# Minibinder variants against an HMA domain-containing protein

The target was an HMA domain-containing protein from Hyphomicrobiales.

Target sequence: MTVTLKIDGMHCGGCVRSVEKAVQAIDGVSNVSVSLEKAELTADVASADLIGALKGAVEDCGFDVTGASA

Starting binder sequence: SEEEIQAVERVLRTLFRQVRQALAEGEEVSEREIDHMAMRVIRVLRKFRPHADVRELRRALERAFREADLRGFEEARQVIRRIMNQ

Predicted complex (target, then binder):
Amino acid sequence: MTVTLKIDGMHCGGCVRSVEKAVQAIDGVSNVSVSLEKAELTADVASADLIGALKGAVEDCGFDVTGASA
Amino acid sequence: SEEEIQAVERVLRTLFRQVRQALAEGEEVSEREIDHMAMRVIRVLRKFRPHADVRELRRALERAFREADLRGFEEARQVIRRIMNQ
Repeated sequence: MTVTLKIDGMHCGGCVRSVEKAVQAIDGVSNVSVSLEKAELTADVASADLIGALKGAVEDCGFDVTGASA
Repeated sequence: SEEEIQAVERVLRTLFRQVRQALAEGEEVSEREIDHMAMRVIRVLRKFRPHADVRELRRALERAFREADLRGFEEARQVIRRIMNQ
């Protein structure tokens, strides 16, 4: 299933790579795309149980998750 | 609170790990990237302590990311804890 997160605080290309690395390390997550322009991350997750892990990974990079939709 | 401290420390740990991984892969980490990473940790800390003096922390973070060693990481972590406990 595809999940979209709205992310606040991402202002640079290095921020995109940082988030990509953190999220790609999660088992069951694939097809990660981070858009600085849209302030969004999209990813395919093996189950809805992984949405919390996605949010946590983004927050651990120093950003805020302001919305999530699947 | 300890939960708040842990939130700031997780950001430090995440970014420190990313720097060490980049260096292990042969990548260079620029001074601009180091500055941005320090500010990301500070941004999270200021959500809990909006008026804290962060000059010491900024210097400690920059050293930790530039040197990418455990001593620098631990020094930055201790500065975080000192600020958060005030």

All structures and binding effects described here were predicted by computation, and none was measured in an experiment.

## Round 1: R10→E

The mutation R10→E, in binder helix 1, was expected to reduce affinity sharply relative to the starting design. R10 had rested against target D60 and formed a salt bridge with it, whereas the variant could not be placed reliably on the target. Reversing the charge probably turned attraction to D60 into repulsion. The starting design remained the parent sequence.

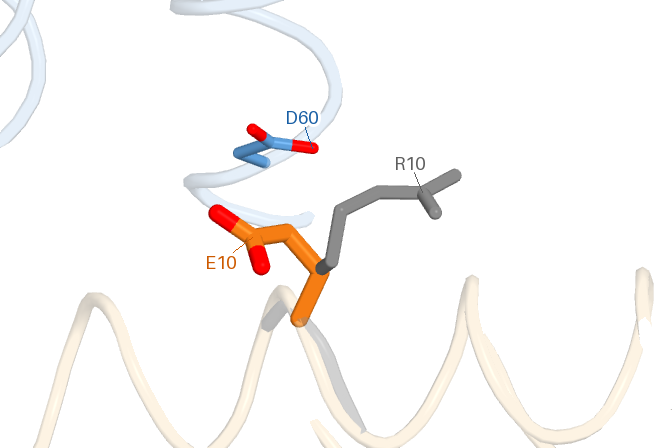
R10→E overlaid on the parent pose near target D60, with the old side chain in gray, the new one in orange and target residues in blue. Dashes in these pictures mark polar contacts in a single prediction; the text goes by what most predictions agree on, which may be fewer bonds.

## Round 2: V44→Y

In binder helix 2, V44→Y was expected to reduce affinity and was not kept. Valine had packed against G62 in a target loop, and with tyrosine the binding arrangement became uncertain. Glycine lets a partner come close to the backbone, which may have left too little room for an aromatic ring.

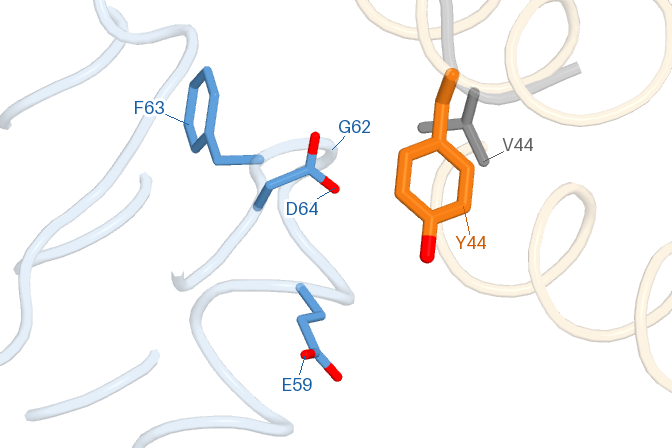
V44→Y beside target E59, G62, F63 and D64.

## Round 3: V11→L and K47→L

Together, V11→L in helix 1 and K47→L in helix 2 were expected to reduce affinity greatly. In the parent sequence, V11 lay against target D60 and G62, and K47 formed a salt bridge with target D64. No dependable complex emerged for the variant, which was dropped. Leucine could not replace the lysine's charge and may have fitted poorly at position 11, but these effects were not separated.

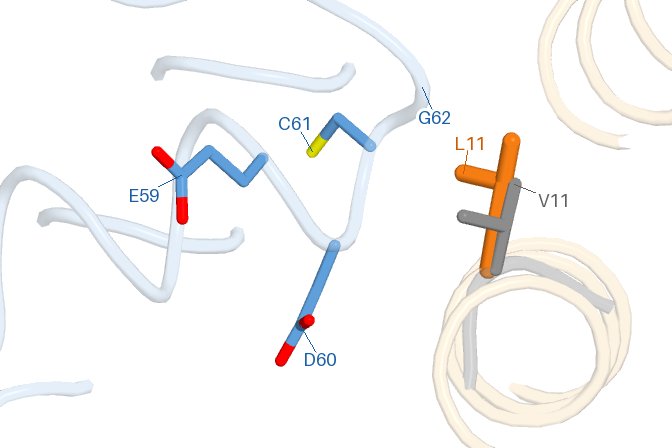
V11→L overlaid on the parent pose, with target E59, D60, C61 and G62.

## Round 4: Q18→R and K47→M

This round paired Q18→R in helix 1 with K47→M in helix 2, a combination expected to reduce affinity severely. Q18 had packed against target S18 and hydrogen-bonded to its side chain and backbone. The variant had no clear binding mode and was discarded. Arginine may have been too long to preserve that geometry, and neutral methionine could not maintain the salt bridge to target D64. Either mutation could have been responsible.

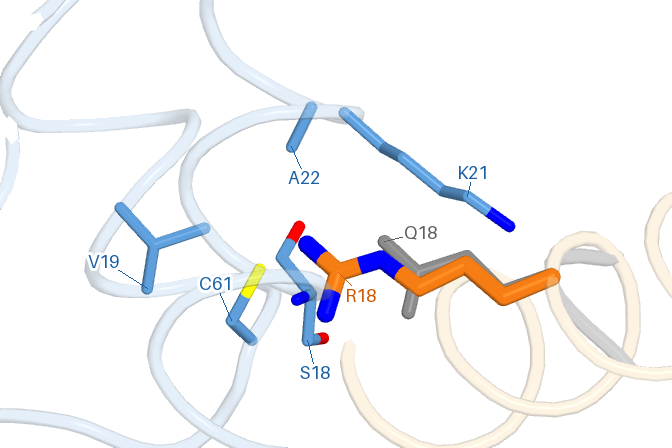
Q18→R overlaid on the parent pose near target S18, K21, A22 and C61.

## Round 5: E3→R

Predicted affinity was essentially unchanged by E3→R, near the beginning of binder helix 1. Neither side chain made a lasting contact with the target, which probably explained why a charge reversal was tolerated here. The parent sequence kept E3.

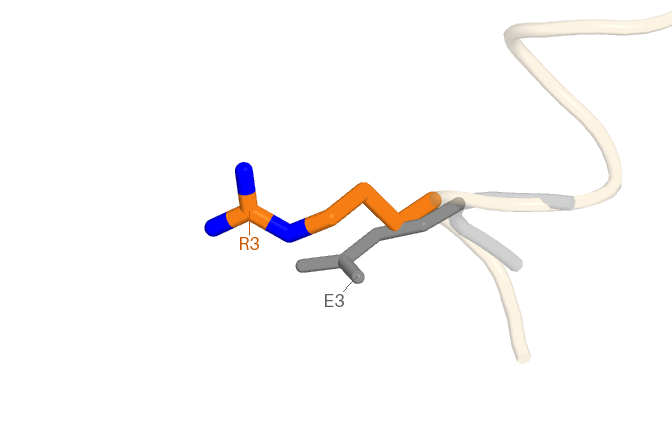
E3→R, with no target residue near enough to be drawn.

## Round 6: V44→S

V44→S in helix 2 was expected to reduce affinity by a wide margin, so valine stayed. Where V44 had covered target G62, the serine variant gave no trustworthy bound structure. Alongside the tyrosine result, this suggested a need for a compact nonpolar side chain, with serine too small and polar and tyrosine too bulky.

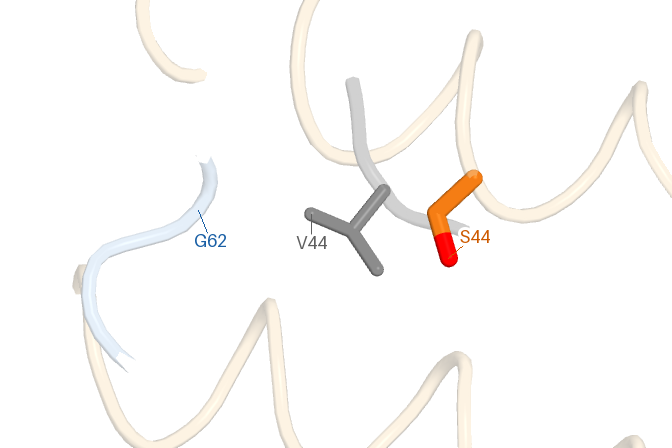
V44→S beside target G62.

## Round 7: V11→A

Shortening a helix 1 side chain with V11→A was expected to reduce affinity substantially. The valine had fitted against target D60 and G62, and without it the binder's placement was unresolved. Alanine lacks valine's branching methyl groups and probably could not fill the same space. The mutation was set aside.

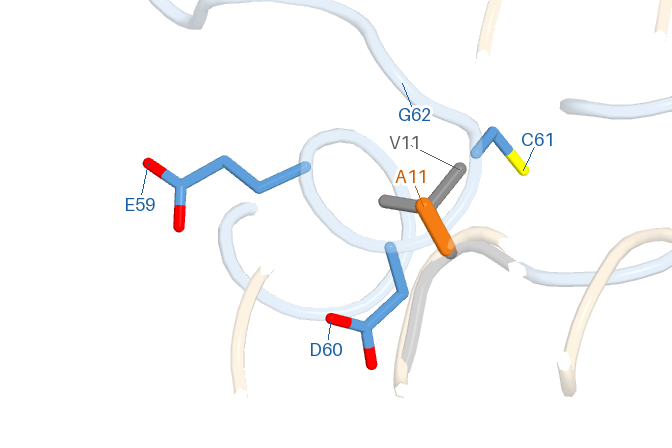
V11→A overlaid on the parent pose, with target E59, D60, C61 and G62.

## Round 8: H36→D

The helix 2 mutation H36→D was expected to enhance affinity, and the variant became the parent sequence. Histidine had only grazed target C12, while aspartate lightly brushed both C12 and C15. A smaller, negatively charged side chain may have suited this edge of the site, although such faint contacts did not establish a reason for the gain.

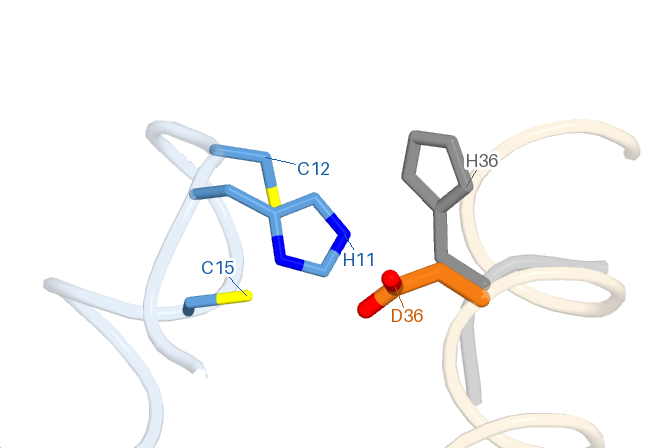
H36→D near target H11, C12 and C15.

## Round 9: V11→K

With V11→K in helix 1, a large reduction in affinity was expected, and the parent sequence was retained. The valine's packing against target D60 and G62 gave way to an uncertain pose. Although lysine might seem a match for the acidic residues nearby, the position apparently depended on a short, branched, nonpolar shape.

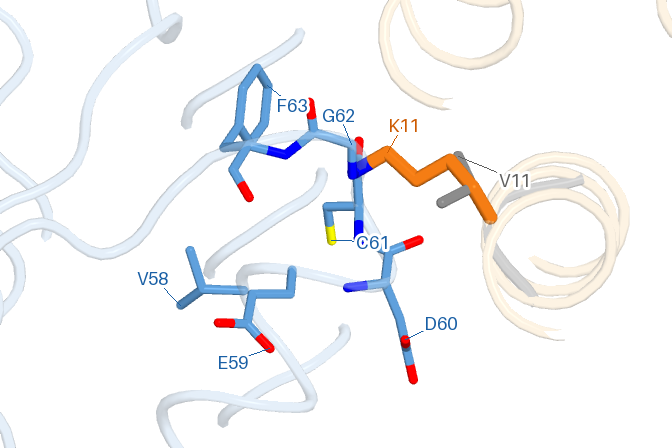
V11→K overlaid on the parent pose, with target residues V58 through F63.

## Round 10: R43→H

R43→H, in helix 2, was expected to enhance affinity and was carried forward alongside D36. In the parent sequence, arginine had formed salt bridges with target D8 and D64 and a hydrogen bond to the backbone of target G62. Histidine instead hydrogen-bonded to D64, while binder E27 gained a salt bridge with target K21.

The shorter side chain may have let the binder settle more favorably. The local contacts alone did not explain why giving up the arginine helped.

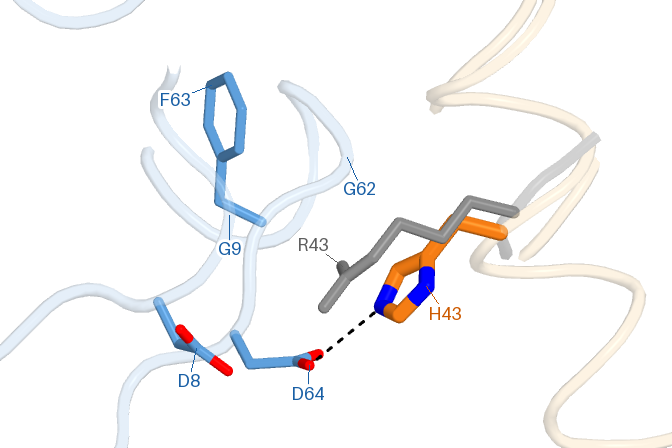
R43→H among target D8, G9, G62, F63 and D64.

## Round 11: R32→E

Reversing a helix 2 charge with R32→E was expected to leave affinity about the same, and it was not adopted. Position 32 had no persistent target contact before or after. The salt bridge between binder E27 and target K21 disappeared without an evident penalty, suggesting that it contributed little.

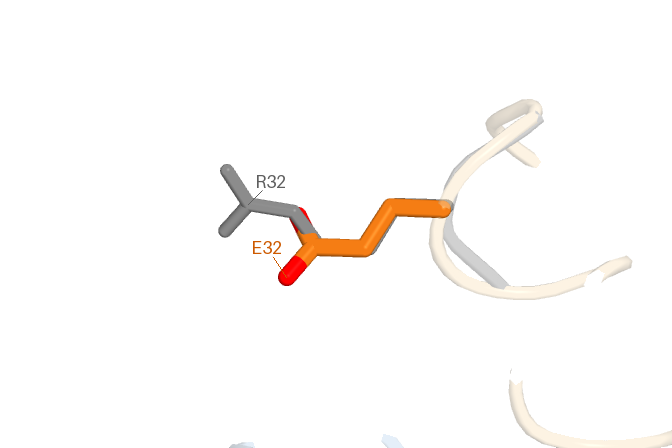
R32→E, with no target residue within drawing range.

## Round 12: L15→F and H43→N

The combination of L15→F in helix 1 and H43→N in helix 2 was expected to reduce affinity strongly. L15 had rested on target C61, and H43 had hydrogen-bonded to target D64. The variant lacked a convincing bound arrangement and was dropped. Phenylalanine might have crowded C61, or asparagine might have failed to reach D64, but neither mutation was tried alone.

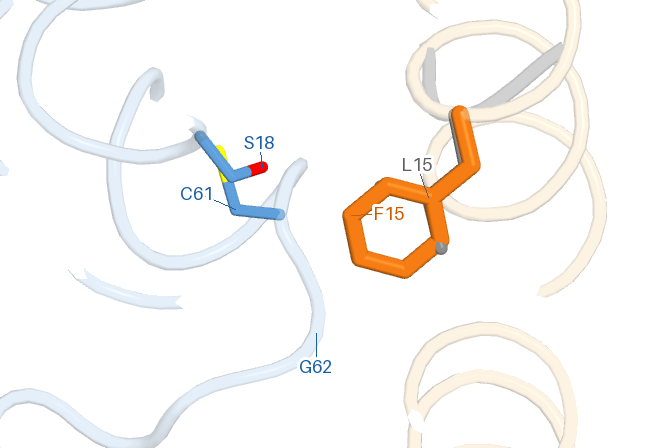
L15→F overlaid on the parent pose near target S18, C61 and G62.

## Round 13: E2→M and M39→Q

Introduced together, E2→M in helix 1 and M39→Q in helix 2 were expected to enhance affinity. Both entered the parent sequence. Neither position engaged the target consistently with its old or new side chain, so the contacts offered no explanation, and the benefit could not be assigned to either mutation.

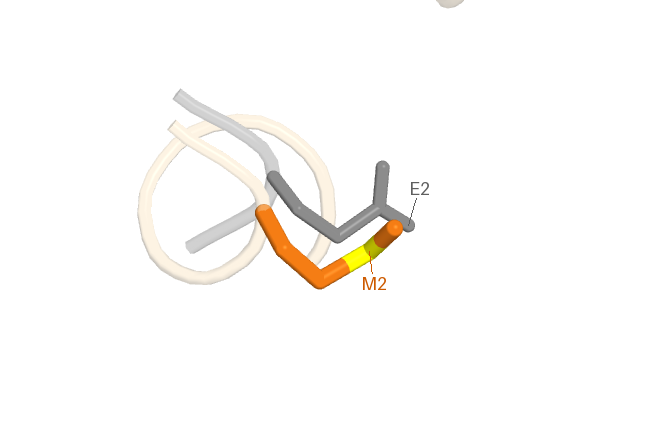
E2→M, with no target residue close enough to appear.

## Round 14: E27→N and H43→Y

E27→N in a binder loop and H43→Y in helix 2 were jointly expected to reduce affinity steeply, and neither was kept. By this stage E27 only skimmed target K21, and asparagine made no stable contact. Tyrosine preserved the hydrogen bond to target D64, but binder L15 lost its packing against target C61.

The larger ring may have shifted the binder, although the loop mutation could also have contributed. Retaining the bond to D64 was evidently not enough.

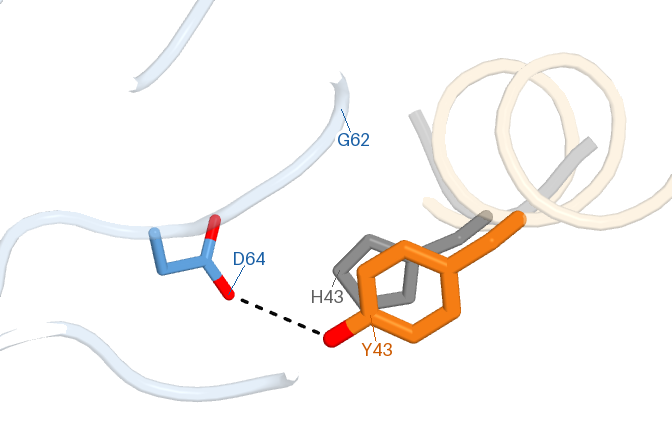
H43→Y beside target G62 and D64.

## Round 15: Q6→E and R71→E

No appreciable change in affinity was expected from Q6→E in helix 1 combined with R71→E in helix 4. Both positions remained without regular target contacts, so the added negative charge was probably too far from the target's acidic patch to matter. The parent sequence stayed as it was.

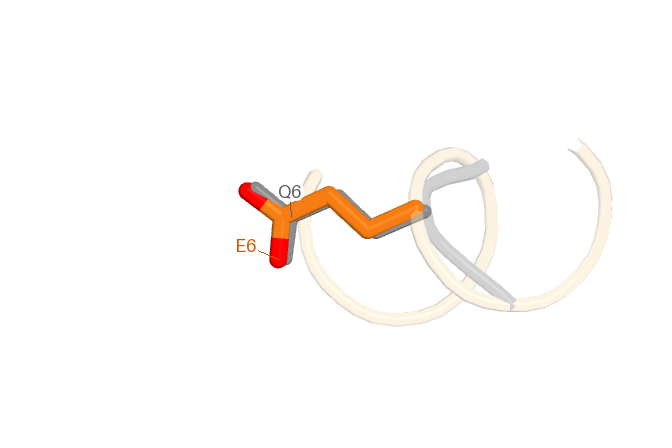
Q6→E, with no target residue near enough to be shown.

## Round 16: D36→W and V44→S

The helix 2 mutations D36→W and V44→S were expected to reduce affinity greatly and were not carried forward. Unlike the lightly touching aspartate, tryptophan packed against target C12, G14, C15 and S18, while serine lost the valine's contact with target G62.

Elsewhere, binder L15 came away from target C61. Binder R40 exchanged its hydrogen bonds to target S18 and C61 for packing and a backbone hydrogen bond at G62, and binder T14 gained a hydrogen bond to the backbone of target D60. V44→S alone had been very costly in round 6, making it a plausible cause. The tryptophan's own effect remained unknown, but its broader contact did not rescue the pair.

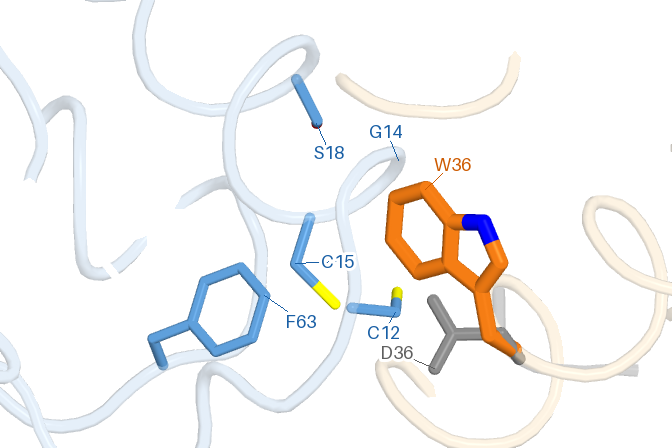
D36→W with target C12, G14, C15, S18 and F63.

## Round 17: R40→V

A major reduction in affinity was expected for R40→V in helix 2. Arginine had hydrogen-bonded to target S18 and the backbone of target C61 while lying against target F63. The variant could not be positioned with confidence and was discarded. Valine has neither the reach nor the side-chain hydrogen-bond donors that probably let arginine link these parts of the site.

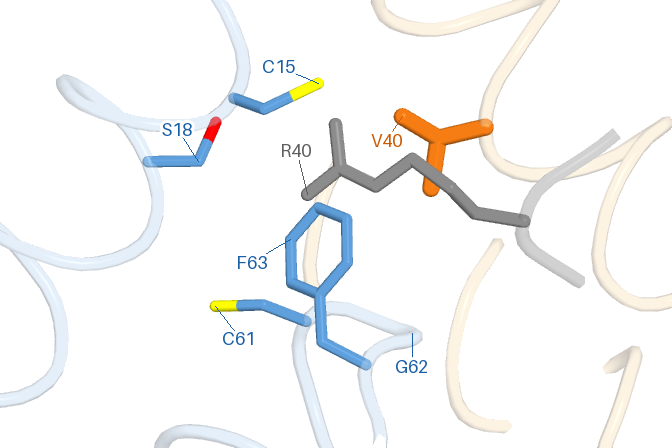
R40→V among target C15, S18, C61, G62 and F63.

## Round 18: D69→A

D69→A, in a binder loop, was expected to have little effect on affinity. Neither aspartate nor alanine held a contact with the target, consistent with a position outside the interface. The parent sequence kept D69.

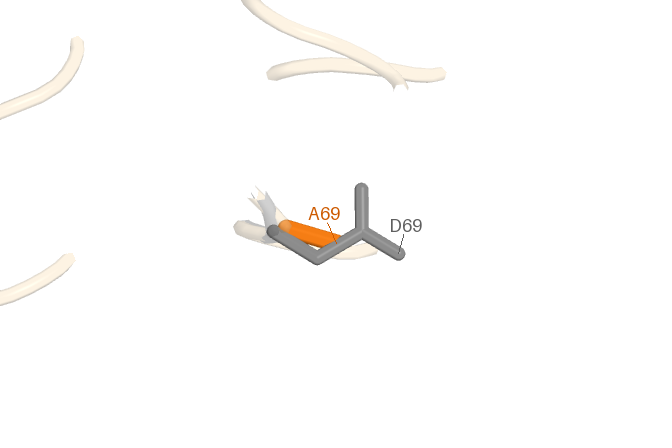
D69→A, with no target residue close enough to be drawn.

## The final design and what the predictions favored

The best design was the parent sequence established in round 13, carrying E2→M, H36→D, M39→Q and R43→H. Together these mutations were expected to enhance affinity greatly over the start, and the interface was predicted with confidence.

Final binder sequence: SMEEIQAVERVLRTLFRQVRQALAEGEEVSEREIDDMAQRVIHVLRKFRPHADVRELRRALERAFREADLRGFEEARQVIRRIMNQ

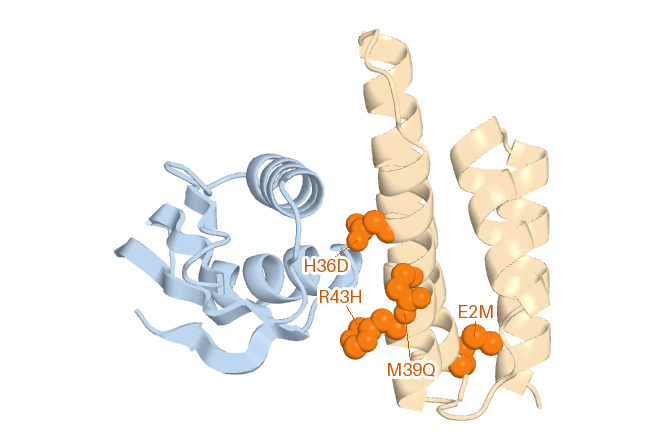
The whole final complex, with the target in pale blue, the binder in pale orange and side chains that differ from the start as orange spheres.

The predictions favored a binder whose first two helices fitted closely over target D60 through D64 and reached across to target S18. At the center, compact nonpolar side chains suited binder positions 11 and 44 against target G62, and every variant that replaced either valine fared worse. Binder T14 and L15 extended this packing over target D60 and C61.

Around that center, the favored binder offered positive charges to the target's acids, with R10 meeting D60 and K47 meeting D64. Binder Q18 hydrogen-bonded to target S18, and the long R40 side chain connected target S18, C61 and F63. Support for R10 and R40 came from single mutations, whereas L15, Q18 and K47 were changed only in pairs and T14 was never varied. Histidine was preferred to arginine at binder position 43, facing target D64, and aspartate to histidine at position 36, near target C12 and C15.

The predictions argued against placing an acid at binder position 10, shortening R40, or making either central valine larger, smaller or polar. Charge changes away from the interface were generally tolerated, while extra contacts at its edge did not compensate for disturbed packing at its center.